The target is a bacterial type II toxin-antitoxin system RelE/ParE family toxin.

Target sequence: MYLFWYTAFMSEILQTLDVRFFRTDTGREPVREWLLDLPREHKKAIGTEIKTVQFGWPIGMPVVRKLEKDLWEVRVDLGDTIARVLFTVLGNVMVLLHGFIKKSQKTPAPDLVTARRRKSELQRQLP

Starting binder: EDFESRFSEFFSVKELAKKIAERLAKYKNAKYAKAILKNPDSPEAKAFYEKLEDQFKSDPDFWKVLLE

Predicted structure:
């Protein structure tokens, strides 16, 4: 029955991640603040790739690079530079930890340190 | 008032679906992703566009950031 295959196809597409901004103990959301300061074209490109990860997870290069255990980066081509959004996954939730724009192939050490710290903070907030 | 209209002006759902399908064709659900790319007006593709729109509605906080 063709309807059964259509329904099975739709069920696989519906298995997607939720997305959340990391929130500090004081209520700030650094990735939200970072996105709001970006040009509309950059926000559009970043949003498109985050939705790609939400639908395609788990997914690898060129979209997502695994940095270490429970830490990944979304790589977003902005033309003359690359946006990077560091995230972790808790259950069915993609938690956006840190965003930056740099041309380097490797994730800079300061950005890794920031994302690791926020991941640890998030894990301590778990009930 | 017209949350879907503002979203449609910012994102082309059909172009977003194509980009996602191109990514997925290499990794996950490749058969379904390739079917969407081969016939973007098929019932399968239209169902995918509808699910994308529904997911944007379910993530209102993130979506609002992108539109501001």
């Amino acid at each position: 029955m063709y309807l059964f295959w259509y329904t099975a196809f739709m069920s696989e597409i519906l298995q997607t991640l939720d997305v959340r901004f990391f929130r500090t103990d004081t209520g700030r959301e650094p990735v939200r603040e970072w996105l709001l300061d970006l040009p509309r074209e950059h926000k559009k490109a970043i949003g498109t790739e985050i939705k790609t990860v939400q639908f395609g997870w788990p997914i690898g290069m060129p979209v997502v690079r695994k940095l270490e255990k429970d830490l990944w980066e979304v790589r977003v081509d902005l033309g003359d530079t690359i946006a990077r959004v560091l995230f972790t996954v808790l259950g069915n939730v993609m938690v956006l930890l840190h965003g930056f724009i740099k041309k380097s192939q490797k994730t800079p050490a300061p950005d890794l340190v920031t994302a690791r710290r926020r991941k640890s903070e998030l894990q301590r907030q778990l009930p | 008032e017209d949350f879907e209209s503002r979203f449609s002006e910012f994102f082309s759902v059909k172009e977003l679906a194509k980009k996602i399908a191109e990514r997925l064709a290499k990794y996950k659900n490749a058969k379904y992703a390739k079917a969407i790319l081969k016939n973007p007006d098929s019932p399968e593709a239209k169902a995918f566009y509808e699910k994308l729109e529904d997911q944007f509605k379910s993530d209102p906080d993130f979506w609002k950031v992108l539109l501001e």

Every structure and binding effect described here is a computed prediction, not a measurement.

## Design 1: I20Y

We begin with I20Y, in the binder's second helix, and get a predicted loss. Isoleucine rests against target Lys51, while tyrosine also reaches Thr52 and Phe55. Meanwhile, binder Phe48 loses touch with Phe55, so the larger ring may be displacing a useful neighbour.

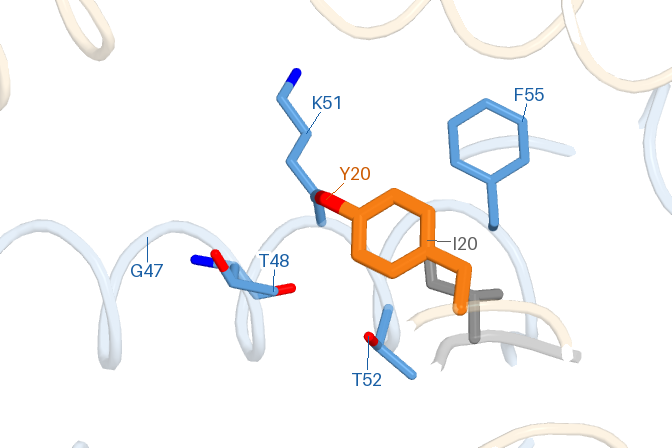
I20Y beside target Lys51, Thr52 and Phe55, with the old side chain gray, the new one orange and target residues blue. Each close-up shows one of several predicted models, with close polar atoms joined by dashes; the text follows the consensus of the predictions, so the two can differ.

## Design 2: R23Y

The starting binder is still the current lead, and R23Y makes no appreciable predicted difference to it. This helix 2 position gives up a salt bridge with target Glu49 to lie against Thr52, Ile59 and Val63 and hydrogen-bond to the Gly60 backbone. The trade appears even.

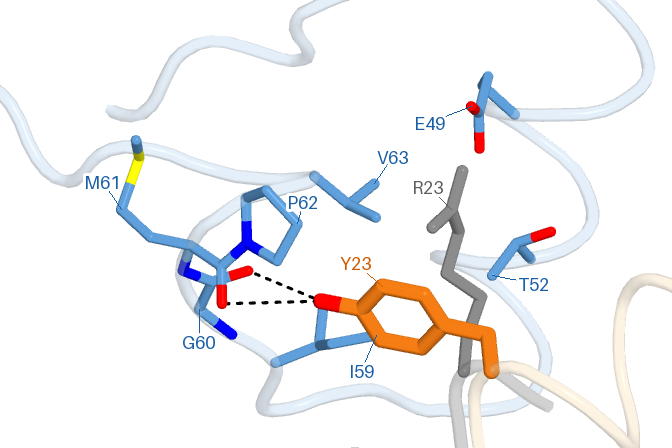
R23Y among target Glu49, Thr52, Ile59, Gly60 and Val63.

## Design 3: N29H and D61W

Pairing N29H with D61W brings a predicted loss. In a binder loop, His29 finds target Phe9 and Glu12. In helix 5, Trp61 lies along target Val19, Arg20 and Phe21, but aspartate's salt bridge to Arg32 is gone. That charge pair may be worth more than the added surface, though either edit could be responsible.

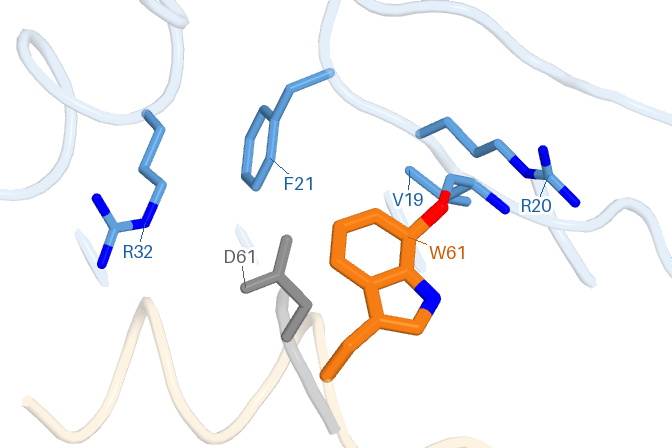
D61W with target Val19, Arg20, Phe21 and Arg32.

## Design 4: I20L

With I20L, predicted binding holds steady. Leucine keeps the contact with target Lys51 and adds Thr52. This spot seems to accept an aliphatic side chain of the original size more readily than tyrosine.

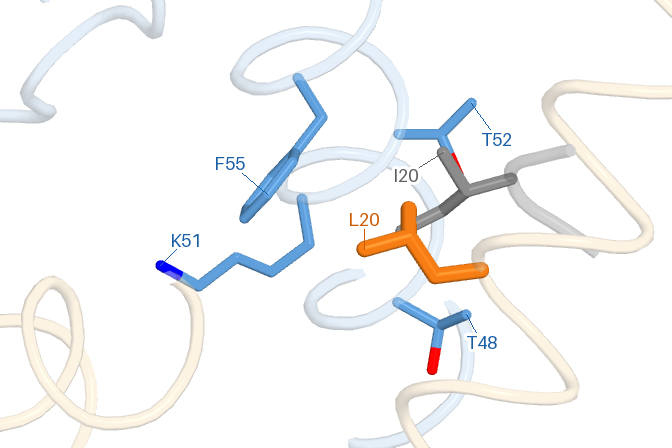
I20L near target Thr48, Lys51, Thr52 and Phe55.

## Design 5: F11D and L24Q

F11D and L24Q together produce a large predicted loss. In the current lead, loop residue Phe11 leans on target Lys44, and Leu24 in helix 2 covers target Phe55 and Gly56. The edited binder cannot be placed reliably, so its contacts are unknown. Making both hydrophobic residues polar plausibly removes important packing.

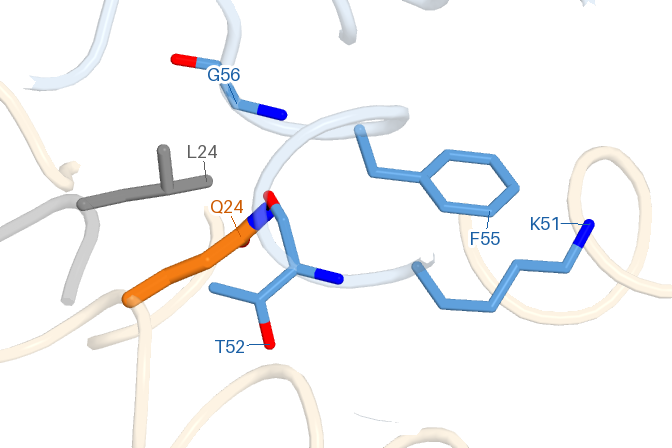
L24Q with target Lys51, Thr52, Phe55 and Gly56.

## Design 6: N29H and E44I

Combining N29H with E44I gives a predicted loss. Binder His29 hydrogen-bonds to target Glu12, where asparagine has no lasting contact. In helix 4, Ile44 keeps target Phe9 but lets go of Tyr6. Histidine again accompanies a loss, but it is not tested alone.

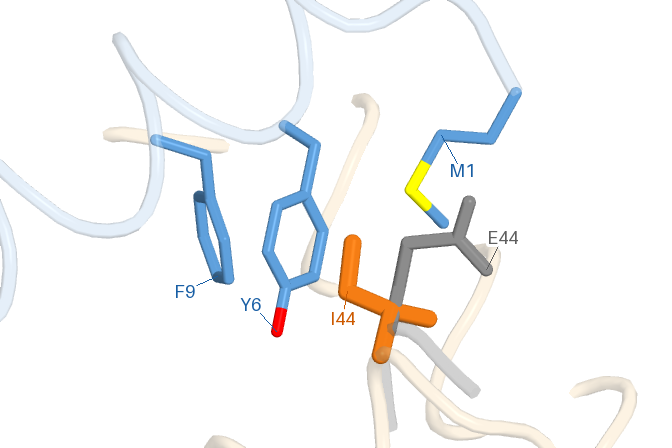
E44I beside target Met1, Tyr6 and Phe9.

## Design 7: F10V and N29L

F10V with N29L leaves the prediction essentially level. In helix 1, the smaller Val10 retains target Lys44 but no longer reaches Arg40, while binder Leu29 picks up target Ile59. New hydrophobic contact in the loop may offset what the ring provided.

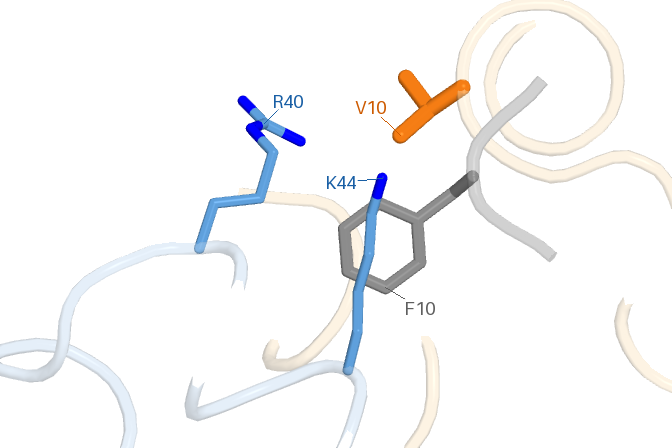
F10V next to target Arg40 and Lys44.

## Design 8: Y27R and K64E

Y27R and K64E yield neither a predicted gain nor a loss. Tyr27, in helix 2, only grazes the target loop from Ile59 to Pro62, whereas arginine hydrogen-bonds to the target's Gly56 backbone, without evident benefit. Binder position 64 makes no persistent contact with either charge.

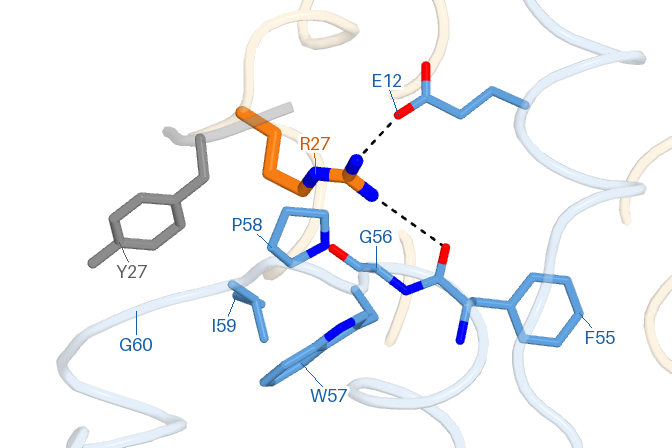
Y27R alongside the target stretch from Phe55 to Gly60.

## Design 9: Y32W and D61E

Y32W plus D61E delivers a predicted gain and becomes the current lead. In helix 3, tryptophan keeps tyrosine's contacts with target Phe9 and Glu12, extends to Ile13 and Phe55, and hydrogen-bonds to Glu12. Binder Glu61 preserves the salt bridge to target Arg32. A broader ring spanning hydrophobic residues is a plausible explanation, but the two edits cannot be separated.

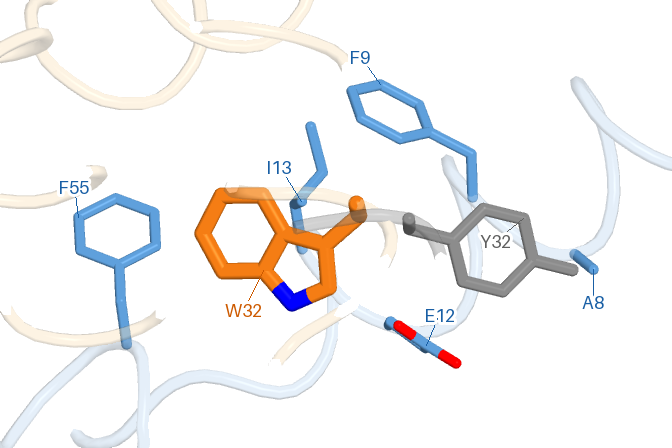
Y32W among target Phe9, Glu12, Ile13 and Phe55.

## Design 10: E44L and S58N

On this new background, E44L and S58N, both in helix 4, are predicted to be neutral. Binder Glu44 touches target Tyr2, Trp5, Tyr6 and Phe9, of which leucine keeps only Phe9. Binder Asn58 drops a backbone hydrogen bond with target Arg20. The contacts do not explain why this costs so little.

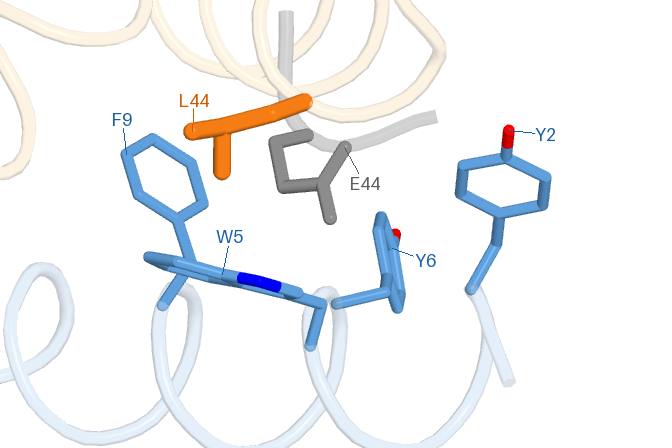
E44L with target Tyr2, Trp5, Tyr6 and Phe9.

## Design 11: L24F and L66S

For L24F with L66S, the result is a large predicted loss. Binder Leu24 normally nestles against target Thr52, Phe55 and Gly56, and Leu66, in helix 5, against target Lys43 and Gly47. No dependable arrangement emerges for the edited complex. Phenylalanine may crowd one site, serine may underfill the other, or both.

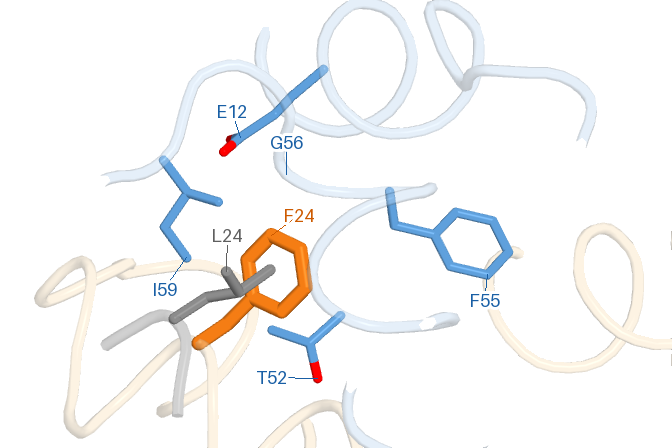
L24F near target Thr52, Phe55 and Gly56.

## Design 12: D59E

D59E, in the loop before helix 5, gives a predicted gain and joins the current lead. Both acids form a salt bridge with target Lys51, hydrogen-bond to Gln54 and the Val19 backbone, and sit near the like-charged Asp18. Glutamate actually loses a salt bridge to target Arg20. Its extra length may allow better geometry, but the contacts alone do not explain the gain.

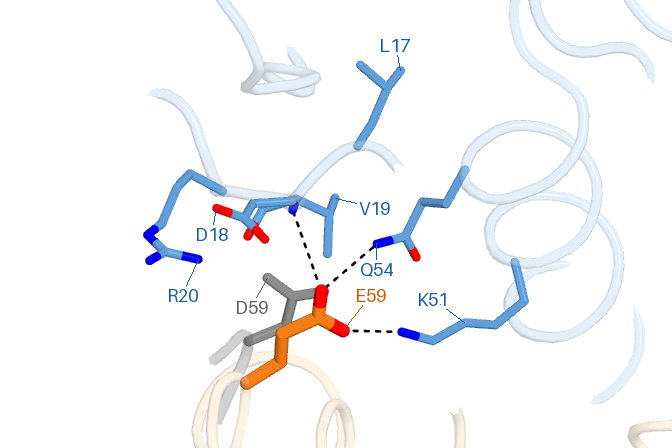
D59E among target Asp18, Val19, Arg20, Lys51 and Gln54.

## Design 13: W32N and P43M

W32N and P43M lead to a predicted loss. Binder Asn32 still touches target Phe9 and Ile13 and hydrogen-bonds to Glu12, but falls short of Phe55. In helix 4, Met43 settles against target Tyr6, which proline only brushes. Losing the broad ring may matter, as may replacing a rigid proline.

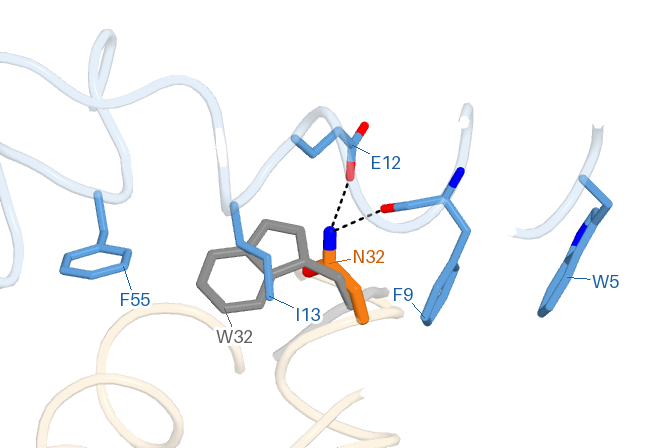
W32N beside target Phe9, Glu12, Ile13 and Phe55.

## Design 14: A35M and L52I

After A35M and L52I, the prediction hardly moves. In helix 3, Met35 adds target Phe9 to alanine's contact with Trp5. In helix 4, Ile52 meets target Phe55 just as leucine does. Both sites seem to tolerate another hydrophobic shape.

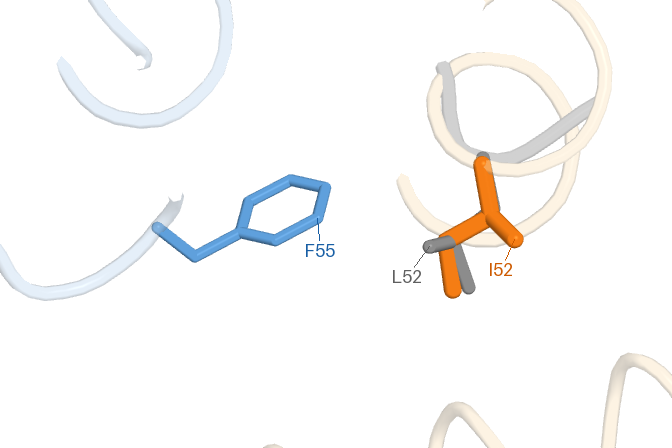
L52I next to target Phe55.

## Design 15: K51E and E59D

K51E with E59D results in a predicted loss. In helix 4, binder position 51 keeps target Phe55 but shifts from Ile13 to Leu14. Binder Asp59 pairs with target Arg20 and abandons Val19, Lys51 and Gln54. This agrees with the preference for glutamate in design 12, although the charge reversal may contribute.

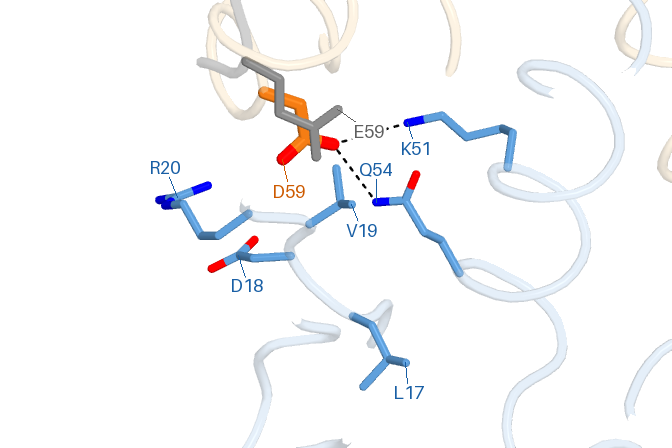
E59D with target Val19, Arg20, Lys51 and Gln54.

## Design 16: R23K

R23K amounts to a predicted tie with the current lead. Lysine maintains the salt bridge to target Glu49 and also touches Thr52, suggesting that either positive side chain serves here.

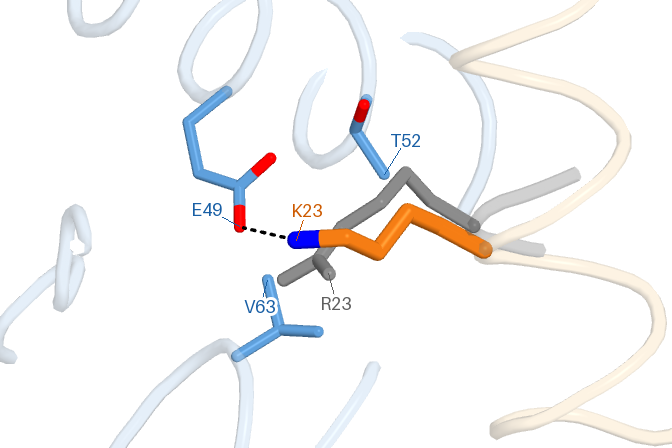
R23K near target Glu49, Thr52 and Val63.

## Design 17: I20Y and L66Y

Introducing I20Y and L66Y causes a large predicted loss. Binder Tyr20 spreads from target Lys51 onto Thr48 and Phe55, while binder Trp32 loses Ile13 and Phe55. Binder Tyr66 exchanges target Leu35 and Lys43 for Lys44 and a hydrogen bond to the Thr48 backbone. As in design 1, added bulk appears to disturb existing packing.

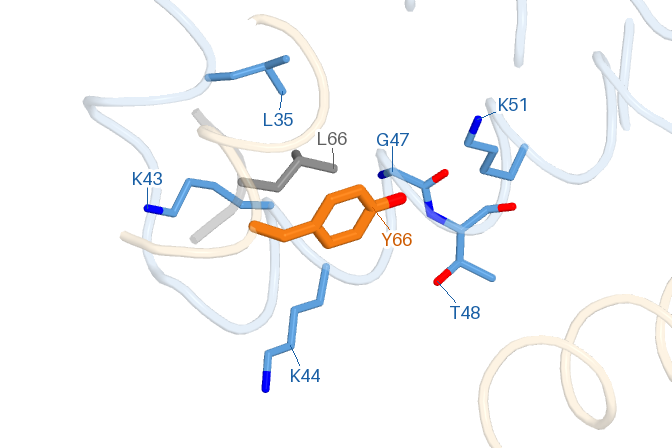
L66Y among target Leu35, Lys43, Lys44, Gly47 and Thr48.

## Design 18: L24H and E44I

From L24H and E44I we get a predicted loss. Binder His24 hydrogen-bonds to the backbone of target Thr52 and Phe55, replacing leucine's nonpolar contact with them. Binder Ile44 gains target Met10 but loses Trp5, Tyr6 and a hydrogen bond to Tyr2. The new interactions apparently fail to repay those surrendered, and either edit may be the cause.

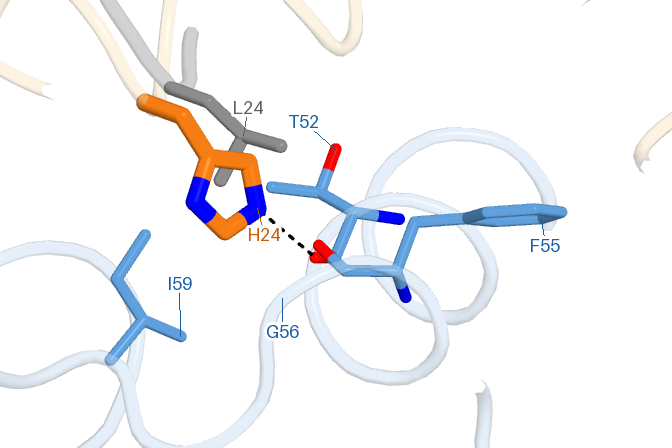
L24H beside target Thr52, Phe55, Gly56 and Ile59.

## Design 19: Q55L and E68D

Q55L and E68D bring a predicted gain, and both are kept. In helix 4, Leu55 gives up glutamine's hydrogen bonds to target Thr16 and Lys51 and lies against Lys51, Gln54 and Phe55. At the binder's tail, Asp68 loses a backbone hydrogen bond with target Lys43. Binder Glu59 also no longer sits close to target Asp18. Better hydrophobic packing and less repulsion could both help, though neither edit is isolated.

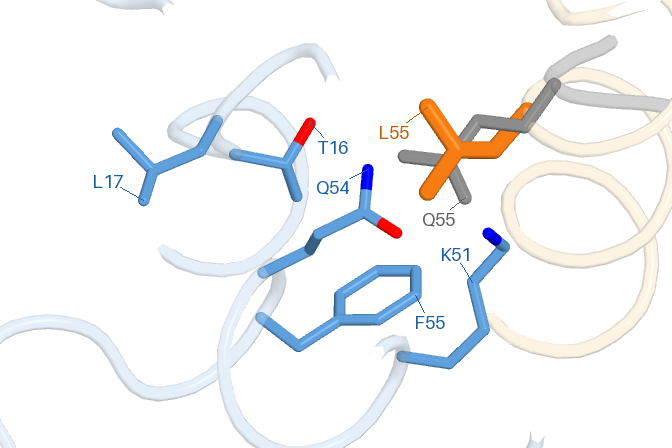
Q55L with target Thr16, Lys51, Gln54 and Phe55.

## What this target wants

Design 19 is the best overall. It carries Y32W, Q55L, D59E, D61E and E68D, and shows a large predicted gain over the start, with a confidently modelled interface.

Final binder: EDFESRFSEFFSVKELAKKIAERLAKYKNAKWAKAILKNPDSPEAKAFYEKLEDLFKSEPEFWKVLLD

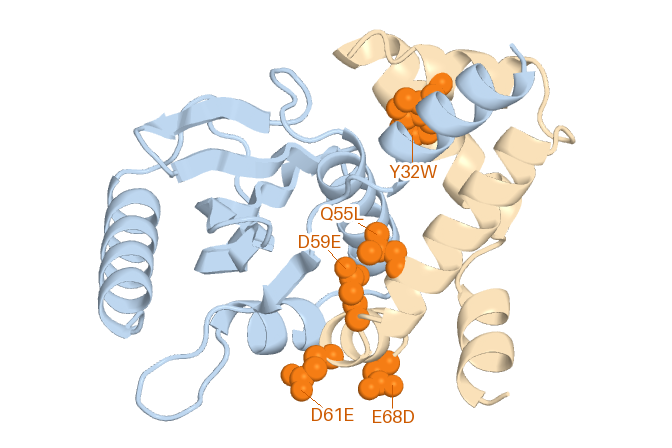
The final complex, with the target pale blue, the binder pale orange and side chains that differ from the start as orange spheres.

The predictions favor hydrophobic cover around target Phe55, supplied by binder Leu24, Phe48, Leu52 and Leu55, and a broad aromatic at binder position 32 over target Phe9 and Ile13. In helix 5, binder Phe62, Val65 and Leu66 cover another patch, including target Val19, Phe21, Leu35 and Gly47, although Phe62 and Val65 are never varied.

Among the charges, the clearest preference is glutamate at binder position 59, facing target Lys51 and Gln54. The best design also keeps an acid at 61 for target Arg32. Binder position 23 is more permissive, accepting arginine, lysine or tyrosine.

The predictions argue against tyrosine at binder position 20, where isoleucine or leucine fares better. Less directly, because those edits come in pairs, they argue against replacing Leu24 or Leu66, putting an acid in place of Phe11, or shrinking Trp32. Extra contacts alone do not ensure a predicted gain, especially when they disturb the packing around target Phe55.